# Varying a minibinder against a cupin domain

The surface this binder covers combines a helical patch with several neighbouring loops, and it mixes acidic side chains with hydrophobic ones. It belongs to a cupin type-2 domain-containing protein from Actinomycetes. The binder, a 93-residue miniprotein, meets it with a helix, a four-stranded sheet and a loop.

Target sequence: MEALPDALVVPPGEAAMTSLSDGAFELLADGGAVSASRLTLDTGVDGAPPHHHKRSHEVFYILGGTMLFRLGNTLTTLGKGGFVIIPPGLPHVFGAAEGEVADVYVVLSPGLERFGYFERLAAISRGEAEFESLIPQQDLYDVHFEDIPDWRVAP

Starting binder sequence: RLLEATPAIERAVARAYAAQLRRRGVRPAPPRVVEYRRATVGGWTLRKFRVRDADGLSALLIGLEWAEGAPPDRPSPRTNWKLRLYDPSKLRR

Every structure and binding outcome here is computed, and none is measured. Each candidate is made from the baseline, meaning the best design so far, and is compared with it.

## The binder's loop and sheet

The first candidate carries R78D. In the starting design, binder Arg78 reaches from a loop to form a salt bridge with target Asp147 and rest against Pro149. Incorporating R78D is predicted to reduce affinity. The variant cannot be placed reliably on the target, but a likely cause is that aspartate turns an attraction to Asp147 into a repulsion.

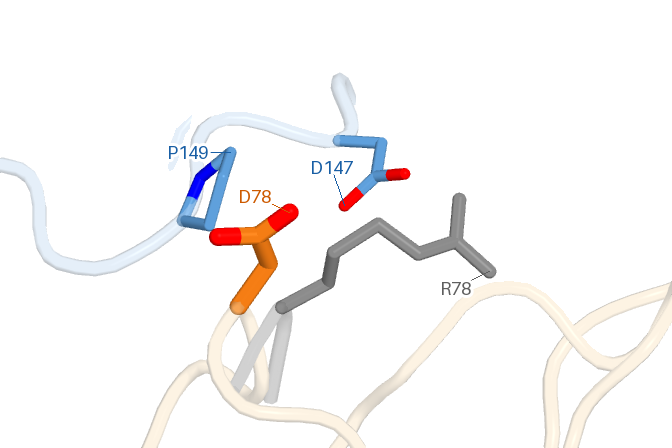
R78D overlaid on the earlier pose near target Asp147 and Pro149, with the old side chain gray, the new one orange and target residues blue. Throughout, dashed lines are the polar contacts of just the one model drawn; the text follows the consensus of the predictions, so the two can differ.

Next, R78L is paired with R84S. Besides the loop salt bridge, this involves binder Arg84 on the fourth strand, which hydrogen-bonds to the backbone of target Ile124 and touches Ser125 and Gly127. Introducing the pair lowers predicted affinity. No trustworthy pose emerges. Both replacements give up charge and reach, and either could be responsible.

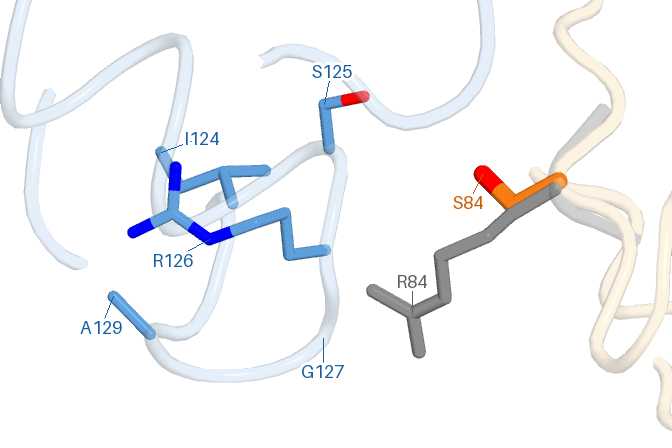
R84S overlaid on the earlier pose, beside target Ile124, Ser125 and Gly127.

L46K alters the second strand, where binder Leu46 lies against Phe131 and Glu132 in the target's helical patch. In the prediction, this variant engages the target less strongly than the baseline does. Its placement is uncertain. Lysine might pair with the glutamate, but holding a charge against the phenylalanine probably costs more than it returns.

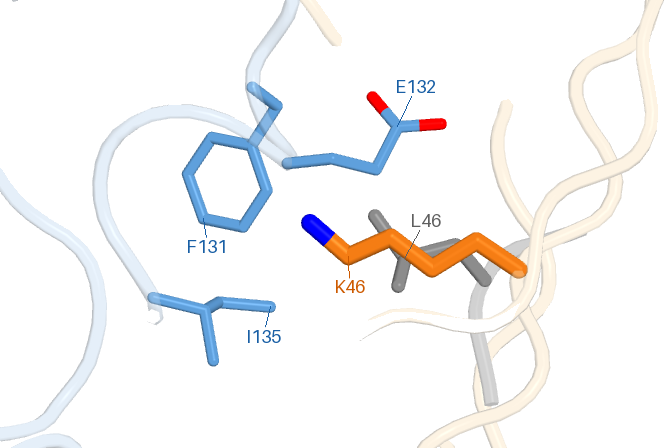
L46K overlaid on the earlier pose, with target Phe131, Glu132 and Ile135.

## The binder's helix and target Asp22

R24F replaces binder Arg24, a helix residue that forms a salt bridge with target Asp22. The computed effect on binding is unfavorable. The new contacts are too uncertain to read, though phenylalanine has no charge with which to maintain the bridge.

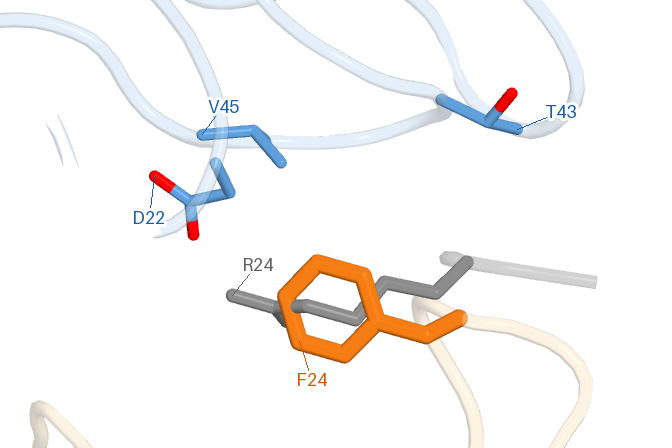
R24F shown with target Asp22, Thr43 and Val45.

Another candidate combines R24E, at that same salt bridge, with K48T on the second strand, where binder Lys48 pairs with target Glu130 and Glu132. Its expected affinity trails that of the baseline. The pose is unresolved. Both changes remove positive charge facing acidic residues, and the glutamate may also repel target Asp22, but their effects cannot be separated.

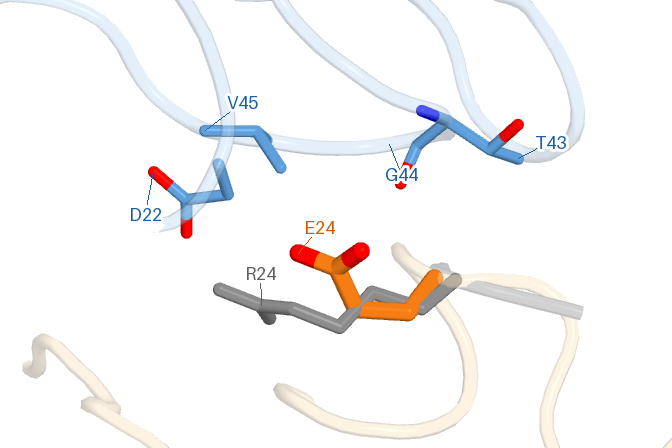
R24E overlaid on the earlier pose, near target Asp22, Thr43, Gly44 and Val45.

R22Y and R24Y put tyrosines on the helix, where binder Arg22 only grazes target Glu98 and binder Arg24 holds its salt bridge. Incorporating both is expected to reduce affinity, so the starting design remains the baseline. Again there is no dependable pose. Every candidate lacking Arg24 fares worse, which suggests that its charge matters, although only R24F tests the position alone.

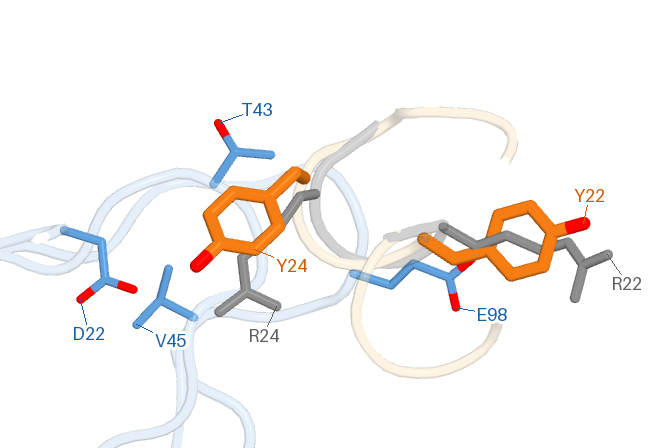
R24Y and R22Y overlaid on the earlier pose, with target Asp22, Thr43, Val45 and Glu98.

## The face of the sheet and its flanks

R84Y returns to binder Arg84, which bonds to the backbone of target Ile124 and lies along Ser125 and Gly127. Introducing R84Y raises predicted affinity greatly, and this candidate becomes the baseline. Tyr84 gives up the hydrogen bond and settles against target Ile124 and Ser125. Binder Ala39 now meets target Glu132, while binder Leu85 gains a backbone hydrogen bond to target Ser21 and contact with Asp22. A rigid, flat ring probably fits this spot better than a flexible charged chain, helping the adjacent backbone to seat.

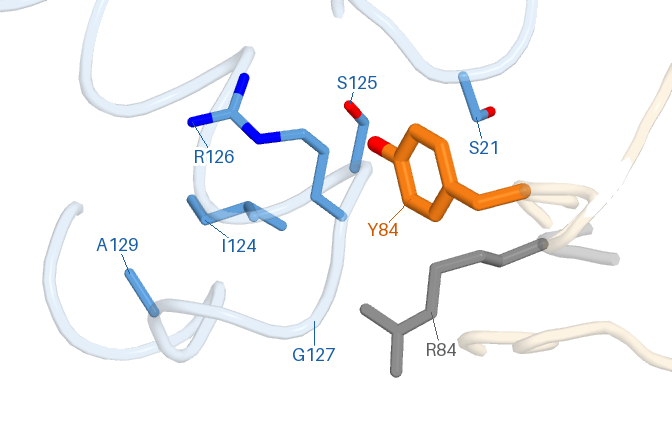
R84Y beside target Ser21, Ile124, Ser125 and Arg126.

L64W and N80D come together. Binder Leu64, on the third strand, touches target Phe131, and binder Asn80, on the fourth, touches target Pro50 and hydrogen-bonds to the backbone of Ile148. The variant is modelled to engage the target far less strongly than the baseline, and it finds no convincing pose. Tryptophan may be too bulky, or aspartate, whose side chain cannot donate a hydrogen bond, may suit its surroundings poorly.

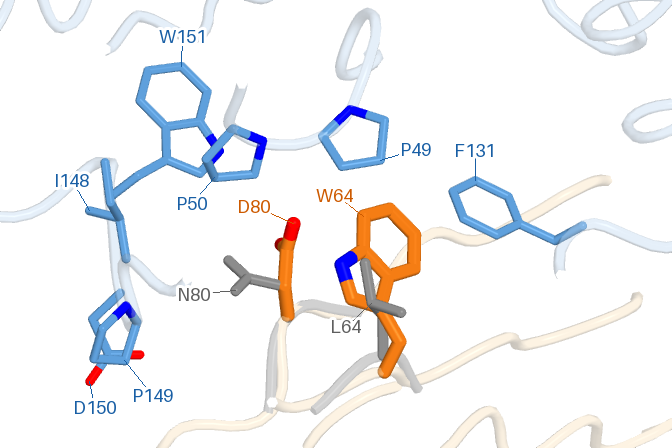
L64W and N80D overlaid on the earlier pose, near target Pro50, Phe131 and Ile148.

The next pair is W44Y and L85F. Binder Trp44, on the second strand, spans target Ile135, Phe145, Glu146 and Asp147, while binder Leu85 sits by target Ser21 and Asp22. The predicted effect on binding is strongly unfavorable. Tyr44 keeps target Ile135 and Phe145, and bonds to the latter's backbone, but no longer reaches Glu146 or Asp147. Binder Phe85 keeps the backbone bond and loses target Asp22. Reduced coverage at either site could explain the decline.

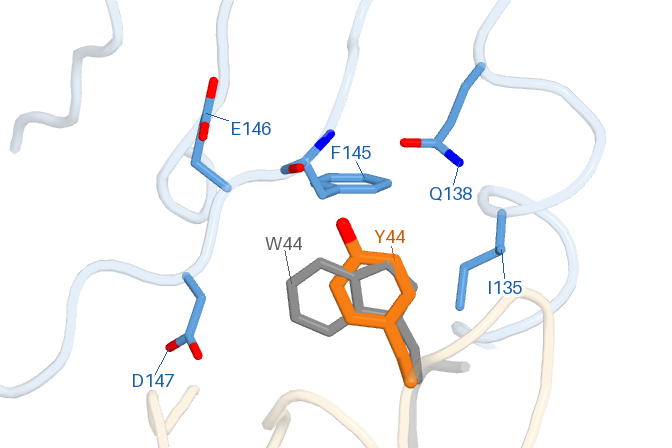
W44Y with target Ile135, Phe145, Glu146 and Asp147.

R23G is tried with R78Y. In the baseline, binder Arg23 on the helix forms a salt bridge with target Asp46, touches Glu98 and Arg152, and shares a backbone hydrogen bond with Gly99. Binder Arg78 still holds target Asp147 and Pro149. The computed affinity trails the baseline's by a wide margin. Gly23 retains only the backbone bond, and Tyr78 only the proline contact. The lost salt bridges are plausible causes, and glycine may also loosen the helix.

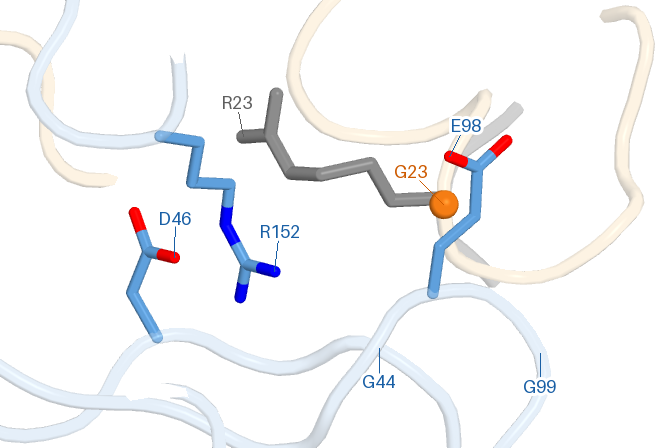
R23G with target Asp46, Glu98, Gly99 and Arg152.

## Around target Phe131

L46V shortens binder Leu46, which lies against target Phe131 and Glu132. Incorporating L46V is predicted to boost affinity, and the change joins R84Y in the baseline. Val46 keeps the same partners. Target Glu132 trades its salt bridge with binder Lys48 for one with binder Arg37, while binder Asn80 loses its hydrogen bond and Leu85 its contact with target Asp22. These shifts do not clearly explain the gain. Valine's preference for strands may help, and unlike lysine it keeps the site nonpolar.

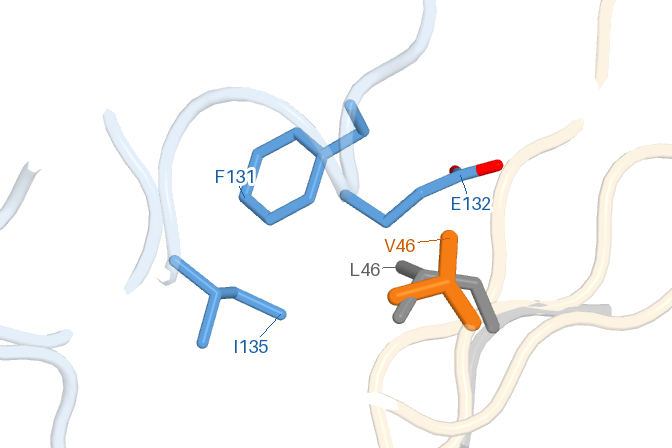
L46V beside target Phe131, Glu132 and Ile135.

K82M is combined with Y86L. Binder Lys82, on the fourth strand, touches target Asp46 and bonds to its backbone, while binder Tyr86, in a loop, just brushes target Arg126. Introducing both raises modelled affinity, and both are carried forward. Met82 nestles against target Pro49 and Phe131, whereas Leu86 only skims target Ser125 and Arg126. The methionine's hydrophobic contact is an appealing explanation, but neither change is tested alone.

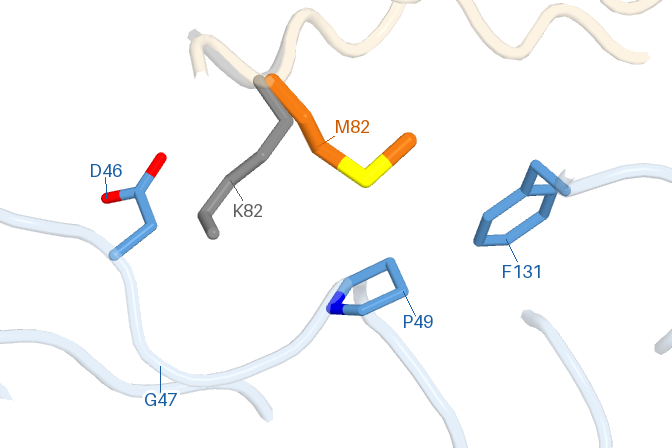
K82M with target Asp46, Gly47, Pro49 and Phe131.

## The binder's helix and its third and fourth strands

R23H replaces the binder arginine that pairs with target Asp46, bonds to Gly99, and lies against Glu98 and the like-charged Arg152. This variant is predicted to engage the target about as strongly as the baseline, which stays unchanged. His23 keeps the backbone bond, touches target Gly44 and hydrogen-bonds to Arg152. That new bond and the relief of charge repulsion may offset the lost salt bridge.

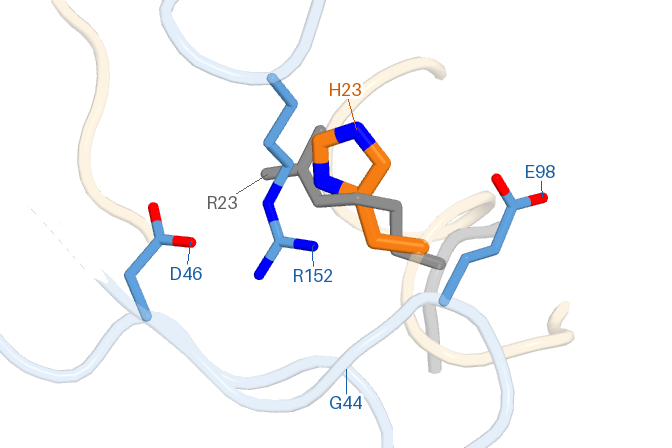
R23H with target Gly44, Asp46, Glu98 and Arg152.

L85K changes binder Leu85, which makes a backbone hydrogen bond to target Ser21 and leans on Asp22. The computed effect on binding is essentially null, and leucine stays. Lys85 preserves these contacts and adds a backbone bond to target Asp22, without forming a salt bridge. This position seems to work largely through its backbone, though the earlier pair containing L85F leaves open whether a ring is tolerated.

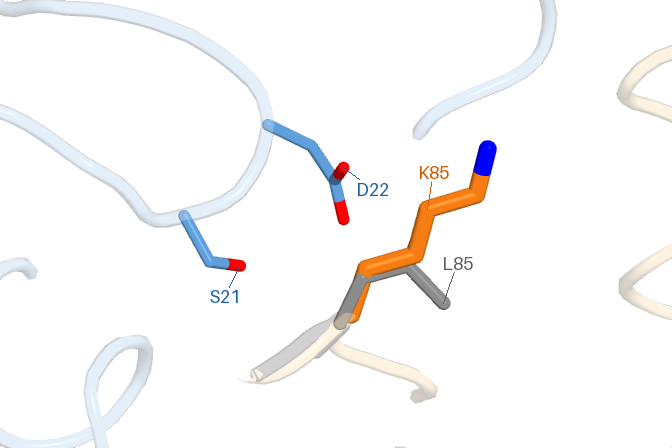
L85K beside target Ser21 and Asp22.

R23E and L64A alter the binder's arginine at target Asp46 and its leucine at target Phe131. The expected affinity falls far short of the baseline's. Glu23 loses the salt bridge and the bond to target Gly99, and sits near the similarly charged target Glu98. Ala64 hardly reaches the phenylalanine. Charge repulsion and lost hydrophobic contact may both contribute.

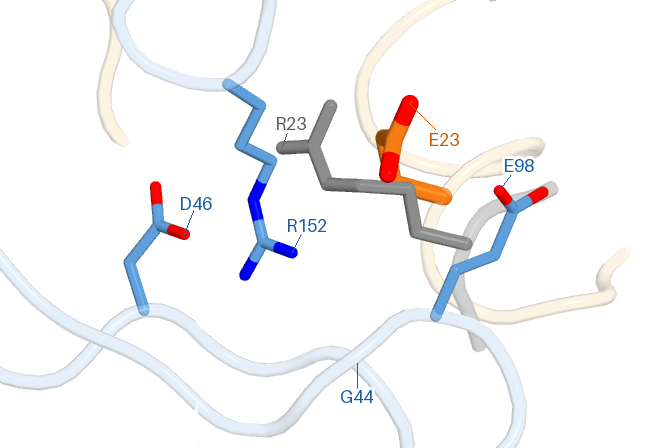
R23E with target Gly44, Asp46, Glu98 and Arg152.

Y84I replaces binder Tyr84, which in the current baseline rests on target Ser125. Incorporating Y84I is predicted to reduce affinity, so tyrosine remains. Ile84 touches the same serine, so the contacts explain little. Taken with the other variants here, the result suggests that the flat ring offers something that hydrophobicity alone does not.

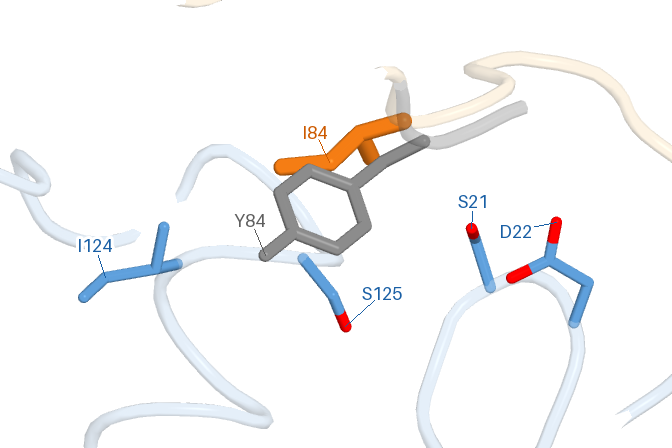
Y84I with target Ser21, Asp22, Ile124 and Ser125.

Q20Y changes binder Gln20, a helix residue in only glancing contact with target Asp46. Introducing it keeps predicted affinity about level, and it is not adopted. Tyr20 hydrogen-bonds to target Asp22, and binder Arg23 and Arg24 gain bonds to the backbones of target Gly44 and Thr43, respectively. Such bonds may add little because they replace bonds to water.

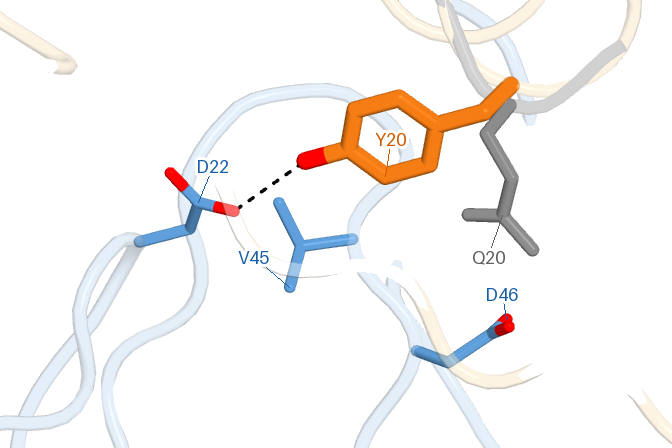
Q20Y with target Asp22, Val45 and Asp46.

## The whole interface

The best design carries L46V, K82M, R84Y and Y86L. It is predicted to bind far better than the starting design, and its interface is modelled with confidence.

Final binder sequence: RLLEATPAIERAVARAYAAQLRRRGVRPAPPRVVEYRRATVGGWTVRKFRVRDADGLSALLIGLEWAEGAPPDRPSPRTNWMLYLLDPSKLRR

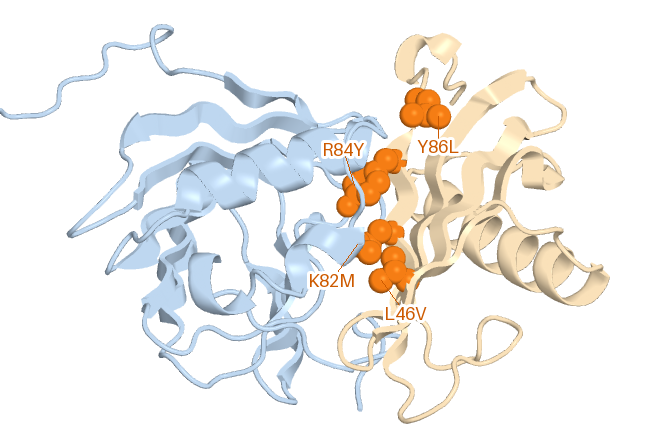
The final complex, with the target pale blue, the binder pale orange and the side chains that differ from the start as orange spheres.

The predictions favor a binder that meets target Phe131 with moderately sized nonpolar side chains: valine at 46, leucine at 64 and methionine at 82, the last tested only alongside Leu86. They favor tyrosine at binder position 84, against target Ser125, over arginine or isoleucine. Binder Trp44, spread across target Ile135 and the Phe145 loop, and binder Asn80, beside target Pro50, also look worth keeping, though the evidence for them and for Leu64 comes from paired changes.

Around these contacts, the predictions favor positive charge facing the target's acids, most clearly binder Arg24 at target Asp22 and binder Arg78 at target Asp147. Binder Arg37 and Lys48 play a similar part near target Glu130 in the final model. Binder position 23 accepts arginine or histidine, 85 leucine or lysine, and 20 glutamine or tyrosine. The predictions argue against placing acidic side chains opposite the target's acidic loops, putting lysine at binder position 46, or trading the salt-bridging arginines at 24 and 78 for uncharged bulk.